Mutations in a nanobody modelled against a YcgL domain

The target is a YcgL domain-containing protein from Cellvibrionaceae.

Target sequence: MSNTEKRLVDIYRCKKKEGMYLYINHGEAIEQLPQALQKVFVKAEKAMSLLLHPQRKLANADVHKVMQDLNDVGYYLQLPPKAEVNQQIENAKMPLSNP

Starting nanobody, numbered sequentially along the chain: QVQLQESGGGLVQPGGSLRLSCAASGFTDATDWVSWVRQAPGEGREWVSGIFWRIGATDYADSVKGRFTIARDNVKNTLYLLMDSLKSDDTAVYYCAKAPLPGSGSQNAKFDSWGQGTQVTVSS

A model of the two together, with the target as the first chain:
């Protein structure tokens, strides 16, 4: 007998980077995630809630990977396409050395 | 294939400063979590600091906050650790390491690629 797992998730839009979203289990807080992610999603607002199940089609994500990540680490991070992400973060720099 | 090579270790007096470098290549499009991890003689490995390579967001162990700064250079594909106010307790081999995701805590990542390490010794 198949046992279809269903999972309600909240999806947050990143204000700093277009195309970046954070999925977490409904009722859980961003504050329980790694601090580096909390900084990226500072003051993020929930874009939607969504019921996931293994047959659900997502526009830019594989639902199986999403559900696996939620089980393993408590979140799924959706990134924009590689070229767009690289453009948005090219200005992150560090001094190489000082005389 | 991810390749990581550390450099910049050495002997320094307490209160001193040091900059470690990690030359990196072969990062994928995944959410790479790249970190400095250290191991003192006879101790287990201790996560020090990490950065989301594609995003630039950083995190630090409490033991080094305010003293160490992690950074990256996208042009040179190099990870840095700037260490200030060094203490004898910072003496360790420092490794550059990569994982596909940070875990539920930044220190809980399952690192799948490691460099050879560079020795830092803080001694008067």
């Amino acid at each position: 007998m198949s046992n279809t797992e269903k999972r309600l998730v909240d999806i947050y839009r990143c204000k700093k980077k277009e195309g970046m979203y954070l999925y977490i289990n409904h009722g859980e807080a961003i504050e329980q995630l790694p601090q580096a992610l909390q900084k990226v999603f500072v003051k993020a607002e929930k874009a939607m809630s969504l019921l996931l199940h293994p047959q659900r089609k997502l526009a830019n994500a594989d639902v199986h990977k999403v559900m696996q990540d939620l089980n393993d680490v408590g979140y799924y991070l959706q990134l924009p396409p590689k070229a767009e992400v690289n453009q948005q973060i090219e200005n992150a720099k560090m001094p190489l050395s000082n005389p | 294939q991810v390749q990581l090579q550390e450099s910049g270790g050495g002997l320094v007096q307490p209160g001193g400063s040091l900059r470690l470098s990690c030359a990196a290549s072969g990062f994928t499009d995944a959410t790479d979590w790249v970190s400095w991890v250290r191991q003192a003689p006879g101790e287990g490995r201790e996560w020090v600091s990490g950065i989301f390579w594609r995003i630039g967001a950083t995190d630090y162990a409490d033991s080094v906050k305010g003293r160490f700064t992690i950074a990256r250079d996208n042009v040179k594909n190099t990870l840095y650790l700037l260490m200030d106010s060094l203490k004898s307790d910072d003496t360790a081999v420092y490794y550059c390491a990569k994982a596909p995701l940070p875990g539920s805590g930044s220190q809980n990542a399952k690192f799948d690629s490691w460099g050879q390490g560079t020795q830092v010794t803080v001694s008067s």

All structures and binding outcomes here are computed predictions, and none has been checked by experiment.

1. Following the introduction of alanine in place of Thr31 and isoleucine in place of Arg54 in the binder, the complex shows impaired predicted binding. In the starting design, Thr31 in CDR1 rests against target Leu77 and Leu79, and Arg54 in CDR2 against target Val85. The candidate has no reliable pose, so the loss cannot be traced to either mutation. The starting sequence remains the working design.

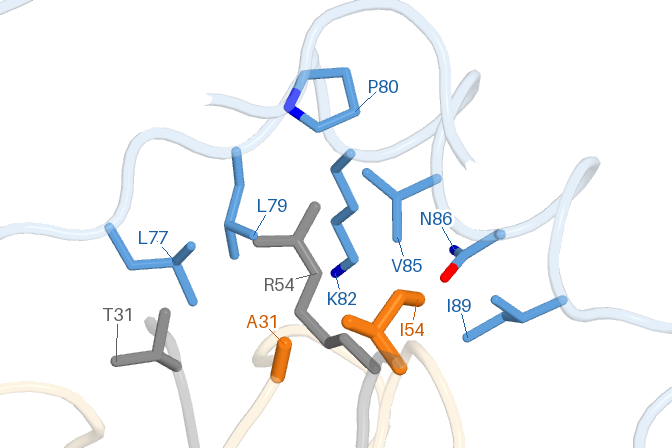
Ala31 and Ile54 overlaid on the earlier pose near target Leu77, Leu79 and Val85, with old side chains gray, new ones orange and target residues blue. The close-ups each come from a single predicted structure, whose polar contacts are dashed; only those that persist from model to model count as bonds in the text.

2. The effect of tyrosine in place of binder Phe52 on predicted binding is roughly neutral. This CDR2 ring keeps its contacts with target Ala36 and Leu37 and gains a hydrogen bond to target Tyr75, but both it and binder Thr31 lose their packing against target Leu77. The gain and losses may offset each other, and Phe52 is retained.

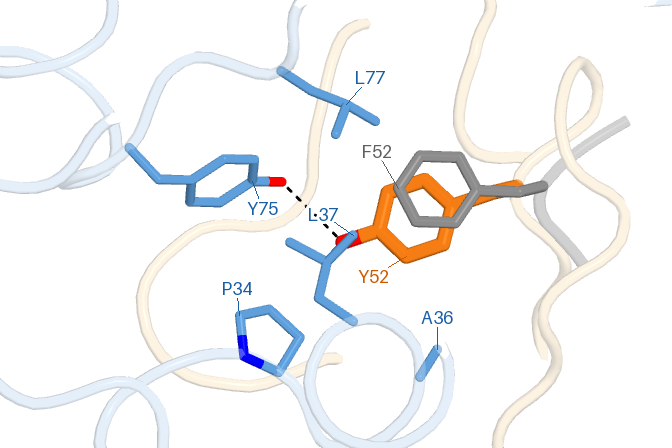
Tyrosine in place of Phe52, with target Ala36, Leu37, Tyr75 and Leu77.

3. Consider asparagine in place of binder Asp59, in CDR2. Relative to the working design, predicted affinity is lowered. The aspartate only grazes target Gln35 and Ala36, which does not explain why the candidate cannot be placed with confidence. Asparagine is similar in size but neutral, so the charge may matter. Asp59 stays.

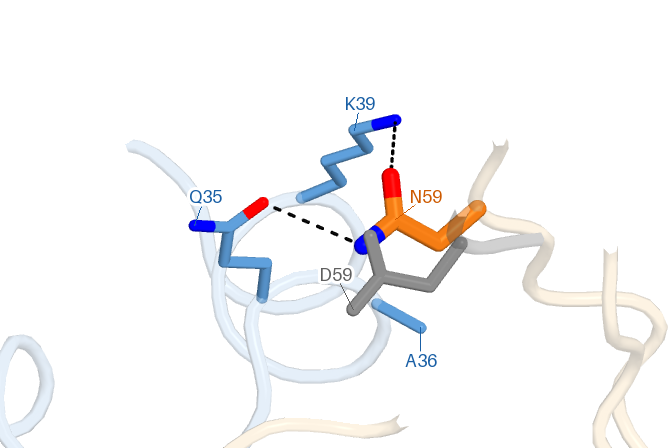
Asparagine in place of Asp59, with target Gln35, Ala36 and Lys39.

4. With tyrosine in place of binder Asp59, predicted binding goes down. A large aromatic ring replaces the small acid near target Gln35 and Ala36, and no dependable pose results. Since neutral replacements of very different sizes both fare worse, loss of charge is a simpler explanation than bulk. The mutation is dropped.

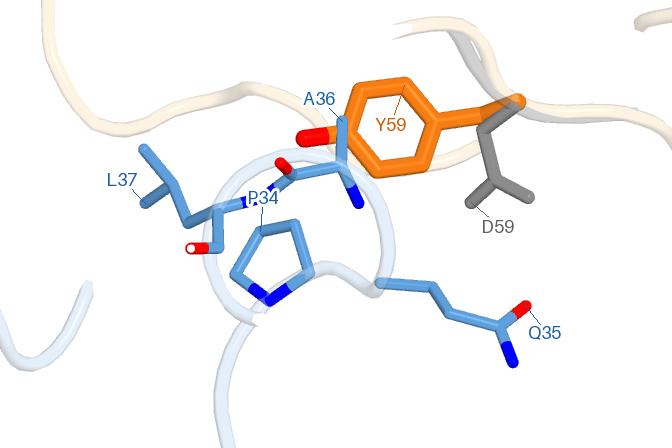
Tyrosine in place of Asp59, overlaid on the earlier pose beside target Pro34, Gln35, Ala36 and Leu37.

5. With serine in place of Thr31 and arginine in place of Ser104, the binder shows essentially unchanged predicted binding. Lacking threonine's methyl group, Ser31 gives up target Leu77 and only brushes Leu79. In CDR3, Arg104 skims target Gln32, Leu33 and Pro34 as the serine does, while a faint contact with target Val73 disappears. Both positions seem to tolerate these changes, but neither mutation is adopted.

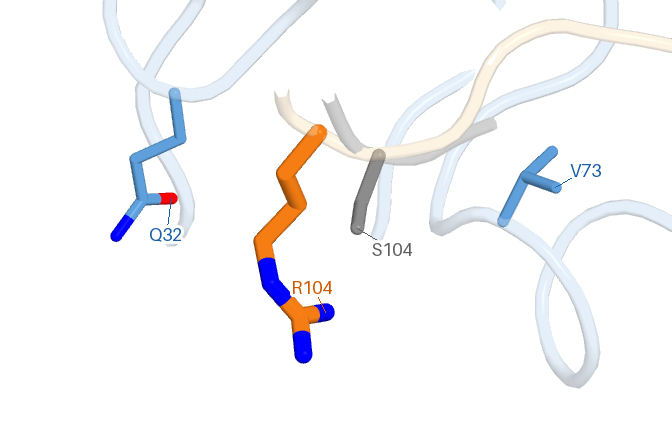
Arginine in place of Ser104, with target Gln32 and Val73.

6. The effect of isoleucine in place of Arg54 and leucine in place of Ile55 on the binder's predicted affinity is negative. In the working design, Arg54 meets target Val85, and Ile55 lies against the nonpolar target residues Met20 and Leu79. Leucine is also hydrophobic but branches differently, which could alter that fit. Without a trustworthy pose the cause stays open, and both mutations are discarded.

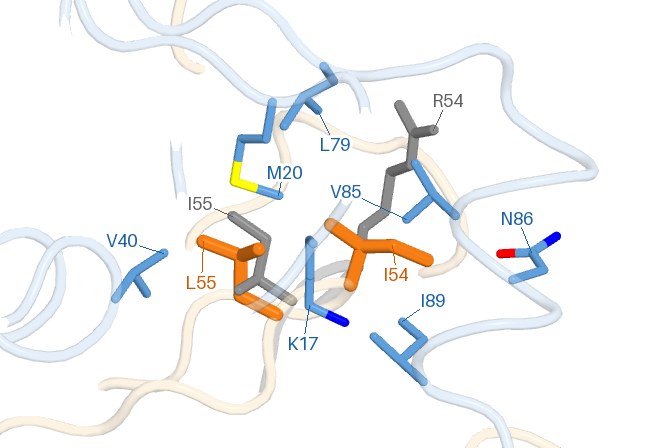
Ile54 and Leu55 overlaid on the earlier pose, with target Met20, Leu79 and Val85.

7. Consider tyrosine in place of Phe52 together with methionine in place of Pro102. The binder's expected affinity is lowered. Pro102 in CDR3 sits against target Pro34 and makes a backbone hydrogen bond to target Tyr75, whereas the candidate has no settled binding mode. Because Tyr52 alone is about neutral, the long methionine is the likelier cause. The working design stands.

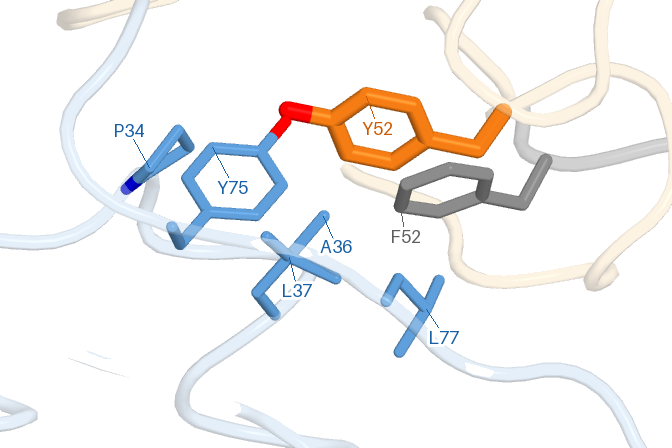
Tyrosine in place of Phe52, with target Pro34, Ala36, Leu37 and Tyr75.

8. With phenylalanine in place of Asp29 and asparagine in place of Arg54, the binder's predicted affinity falls. Asp29 in CDR1 has no persistent target partner at this stage, while Arg54 contacts target Val85. The pair removes a charge from each of two loops, but the candidate's placement is too uncertain to show which change matters. Neither is kept.

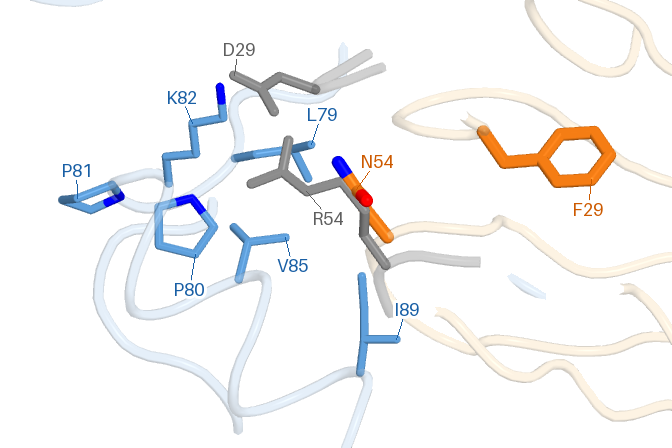
Phe29 and Asn54 in place of Asp29 and Arg54, with target Leu79, Lys82 and Val85.

9. Following the introduction of isoleucine in place of Arg54 and alanine in place of Pro102 in the binder, modelled binding is impaired. The original residues contact target Val85 and Pro34, respectively, and the candidate finds no convincing pose and is set aside. Every candidate lacking Arg54 fares worse, which suggests that the arginine is useful, although each also carries a second mutation.

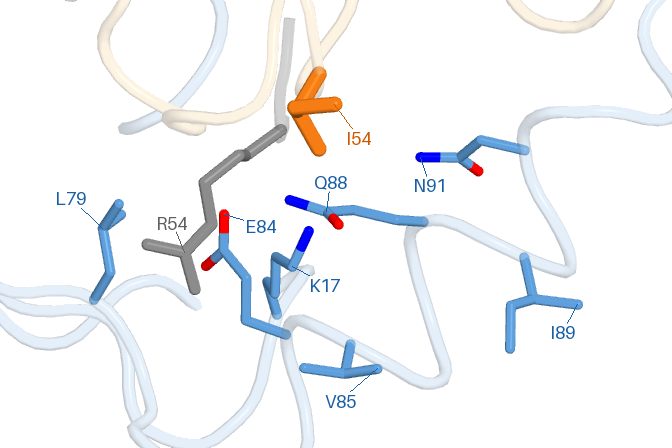
Isoleucine in place of Arg54, with target Leu79, Glu84, Val85 and Gln88.

10. The effect of aspartate in place of binder Ser106 on predicted binding is negative. This CDR3 serine lies at the margin of target Pro34 and Gln35, and the candidate cannot be positioned reliably. Neither target residue offers a positive charge, so a carboxylate here may shed water without compensation. The mutation is not carried forward.

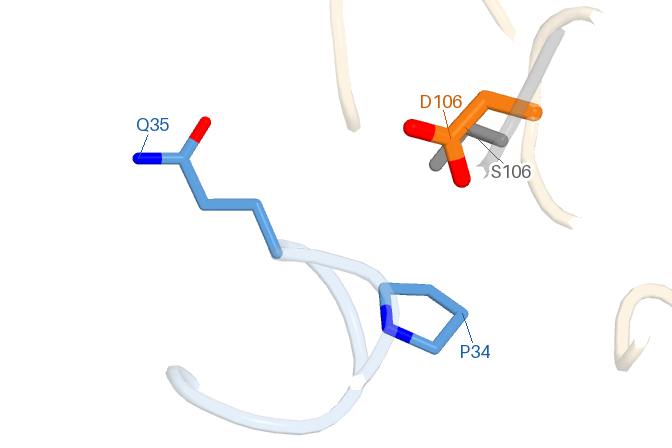
Aspartate in place of Ser106, overlaid on the earlier pose beside target Pro34 and Gln35.

11. Consider valine in place of binder Pro102. Relative to the working design, predicted affinity is greatly raised. Position 102 keeps its backbone hydrogen bond to target Tyr75 but stops packing against target Pro34, which binder Phe52 now engages. Binder Ile55 also gains target Leu77, and framework Arg19 reaches target Leu96. Removing the proline ring may let CDR3 relax and the whole binder seat better. This candidate becomes the working design.

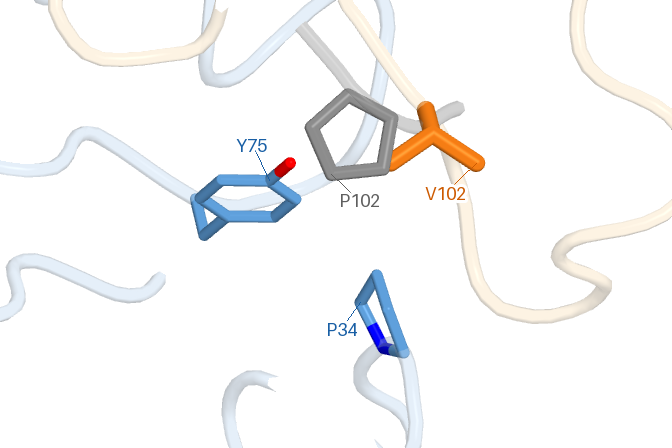
Valine in place of Pro102, with target Pro34 and Tyr75.

12. With methionine in place of binder Val102, predicted binding drops sharply. Valine's backbone bonds to target Tyr75, while the methionine candidate has no well-defined pose, as in candidate 7. Removing proline is therefore not sufficient. The site appears to prefer a compact, branched side chain, which also fits the result for the alanine-containing candidate 9. Val102 stays.

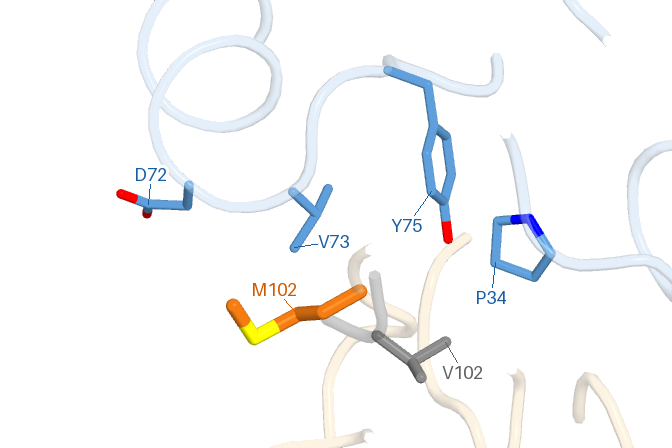
Methionine in place of Val102, with target Pro34, Asp72, Val73 and Tyr75.

13. With isoleucine in place of Leu101 and tyrosine in place of Ser106 in the binder's CDR3, the complex shows improved predicted binding. Position 101 keeps target Asp69 and Val73 and exchanges Asp72 for Tyr75. Where serine only grazes target Pro34, Tyr106 lies against it and hydrogen-bonds to the backbone of target Gln35 and Ala36. A long, neutral ring tipped with a hydroxyl plausibly suits this spot better than aspartate does.

Binder Asp59 also gains a salt bridge to target Lys39, consistent with its earlier sensitivity to mutation. Binder Thr58 loses its backbone hydrogen bond to that lysine, and binder Arg19 leaves target Leu96. Both mutations enter the working design, their separate contributions unresolved.

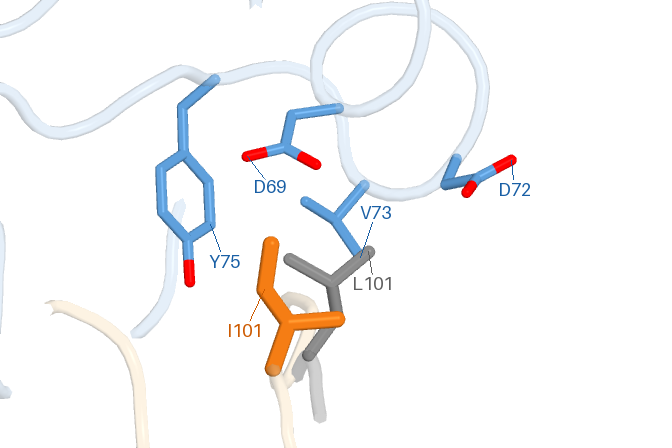
Isoleucine in place of Leu101, with target Asp69, Asp72, Val73 and Tyr75.

14. The effect of tyrosine in place of Thr58 and lysine in place of Pro100 on the binder's predicted affinity is positive. Their own contacts do not explain this. Tyr58 in CDR2 is as marginal to target Ala36 and Lys39 as threonine is. Lys100 in CDR3 replaces a residue with no stable contact and brings a like charge near target Lys65.

The benefit may be indirect, since binder Asp29 gains a salt bridge to target Lys65, binder Thr31 meets target Tyr75, and binder Ile101 meets target Pro34. In exchange, Ile101 leaves target Asp69 and Val73, and binder Ile55 leaves target Leu77. Both mutations are carried forward.

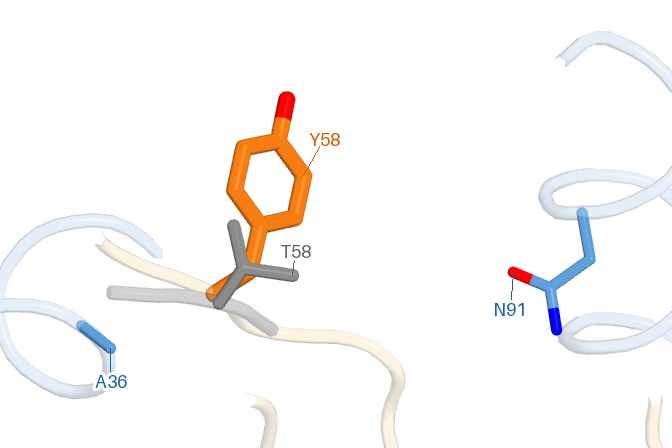
Tyrosine in place of Thr58, with target Ala36 and Asn91.

15. Consider phenylalanine in place of Gly103 and leucine in place of Tyr106, both in CDR3. The binder's predicted affinity is lowered. Where glycine makes only glancing contacts, Phe103 presses against target Ile24, Glu28, Gln32, Leu33, Gly74 and Tyr75, and its backbone bonds to that of target Val73. Binder Lys100 also meets Val73 and moves away from target Lys65. Leu106, however, loses tyrosine's hydrogen bonds to the target backbone at Gln35 and Ala36 and holds no lasting contact. That loss, or the loss of glycine's flexibility, may outweigh the added packing. Neither mutation is kept.

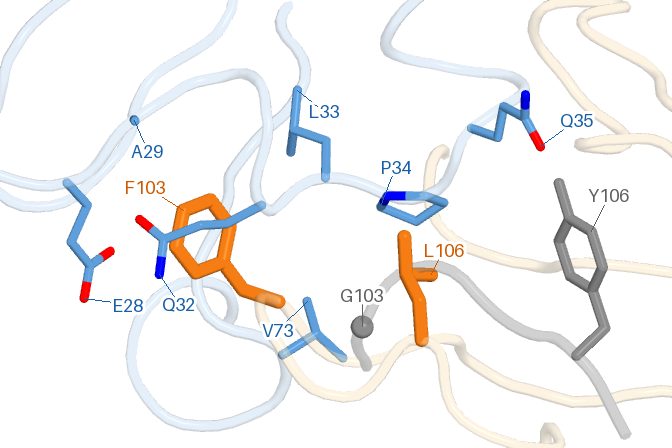
Phe103 and Leu106 in place of Gly103 and Tyr106, with target Glu28, Gln32, Pro34, Gln35 and Val73.

16. With lysine in place of Gly56 and valine in place of Ile101, the binder's predicted affinity goes down. Gly56 in CDR2 has no regular partner, and Lys56 only just reaches target Val40. Val101 preserves the contact with target Pro34 and a backbone hydrogen bond to target Tyr75. The pose shifts, and binder Lys100 is no longer near target Lys65. These contacts do not account for the decline, and the working design is unchanged.

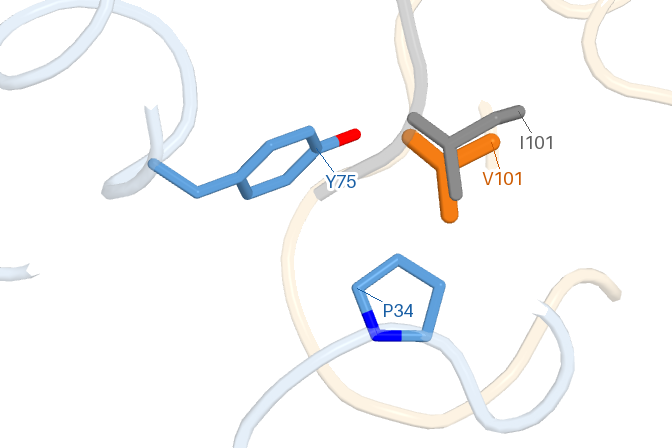
Valine in place of Ile101, with target Pro34 and Tyr75.

The best design overall is candidate 14, which carries the mutations Tyr58, Lys100, Ile101, Val102 and Tyr106. Its interface is modelled with confidence, and its predicted binding is far better than that of the starting nanobody.

Final sequence: QVQLQESGGGLVQPGGSLRLSCAASGFTDATDWVSWVRQAPGEGREWVSGIFWRIGAYDYADSVKGRFTIARDNVKNTLYLLMDSLKSDDTAVYYCAKAKIVGSGYQNAKFDSWGQGTQVTVSS

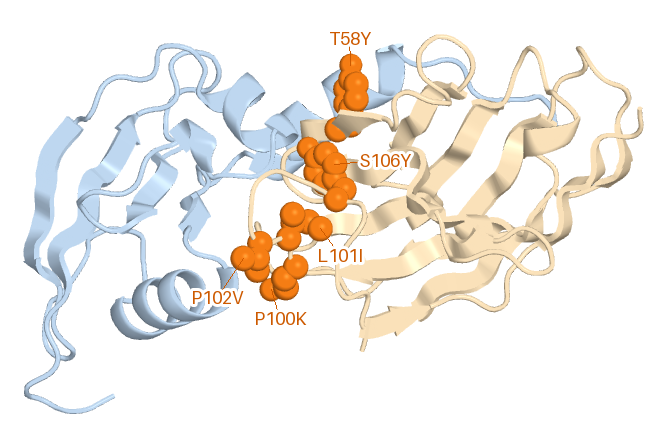
The final complex, with the target pale blue, the binder pale orange and side chains that differ from the start as orange spheres.

The predictions favor a binder that covers target Pro34, Ala36 and Leu37, together with Val73, Tyr75, Leu77 and Leu79, using aromatic and compact, largely nonpolar side chains. Binder Trp33, Phe52, Ala57 and Ile101 serve the first patch, while Ala30, Thr31, Arg54, Ile55 and Val102 serve the second. Valine at 102 is the only gain shown in isolation. Isoleucine at 101 and a tyrosine at 106 that bonds to the target backbone are favored as a pair, as are Tyr58 and Lys100. Acidic residues at binder positions 29 and 59 complement target Lys65 and Lys39, and framework Arg19, Ala71 and Leu82 hold the target's tail between Met94 and Ser97.

In the binder, the predictions disfavor methionine at 102, aspartate at 106 and removal of the charge at 59. With less certainty, because the mutations come in pairs, they also disfavor replacing Arg54 or Tyr106, or putting large side chains at Gly56 or Gly103. Added packing alone does not ensure better predicted binding.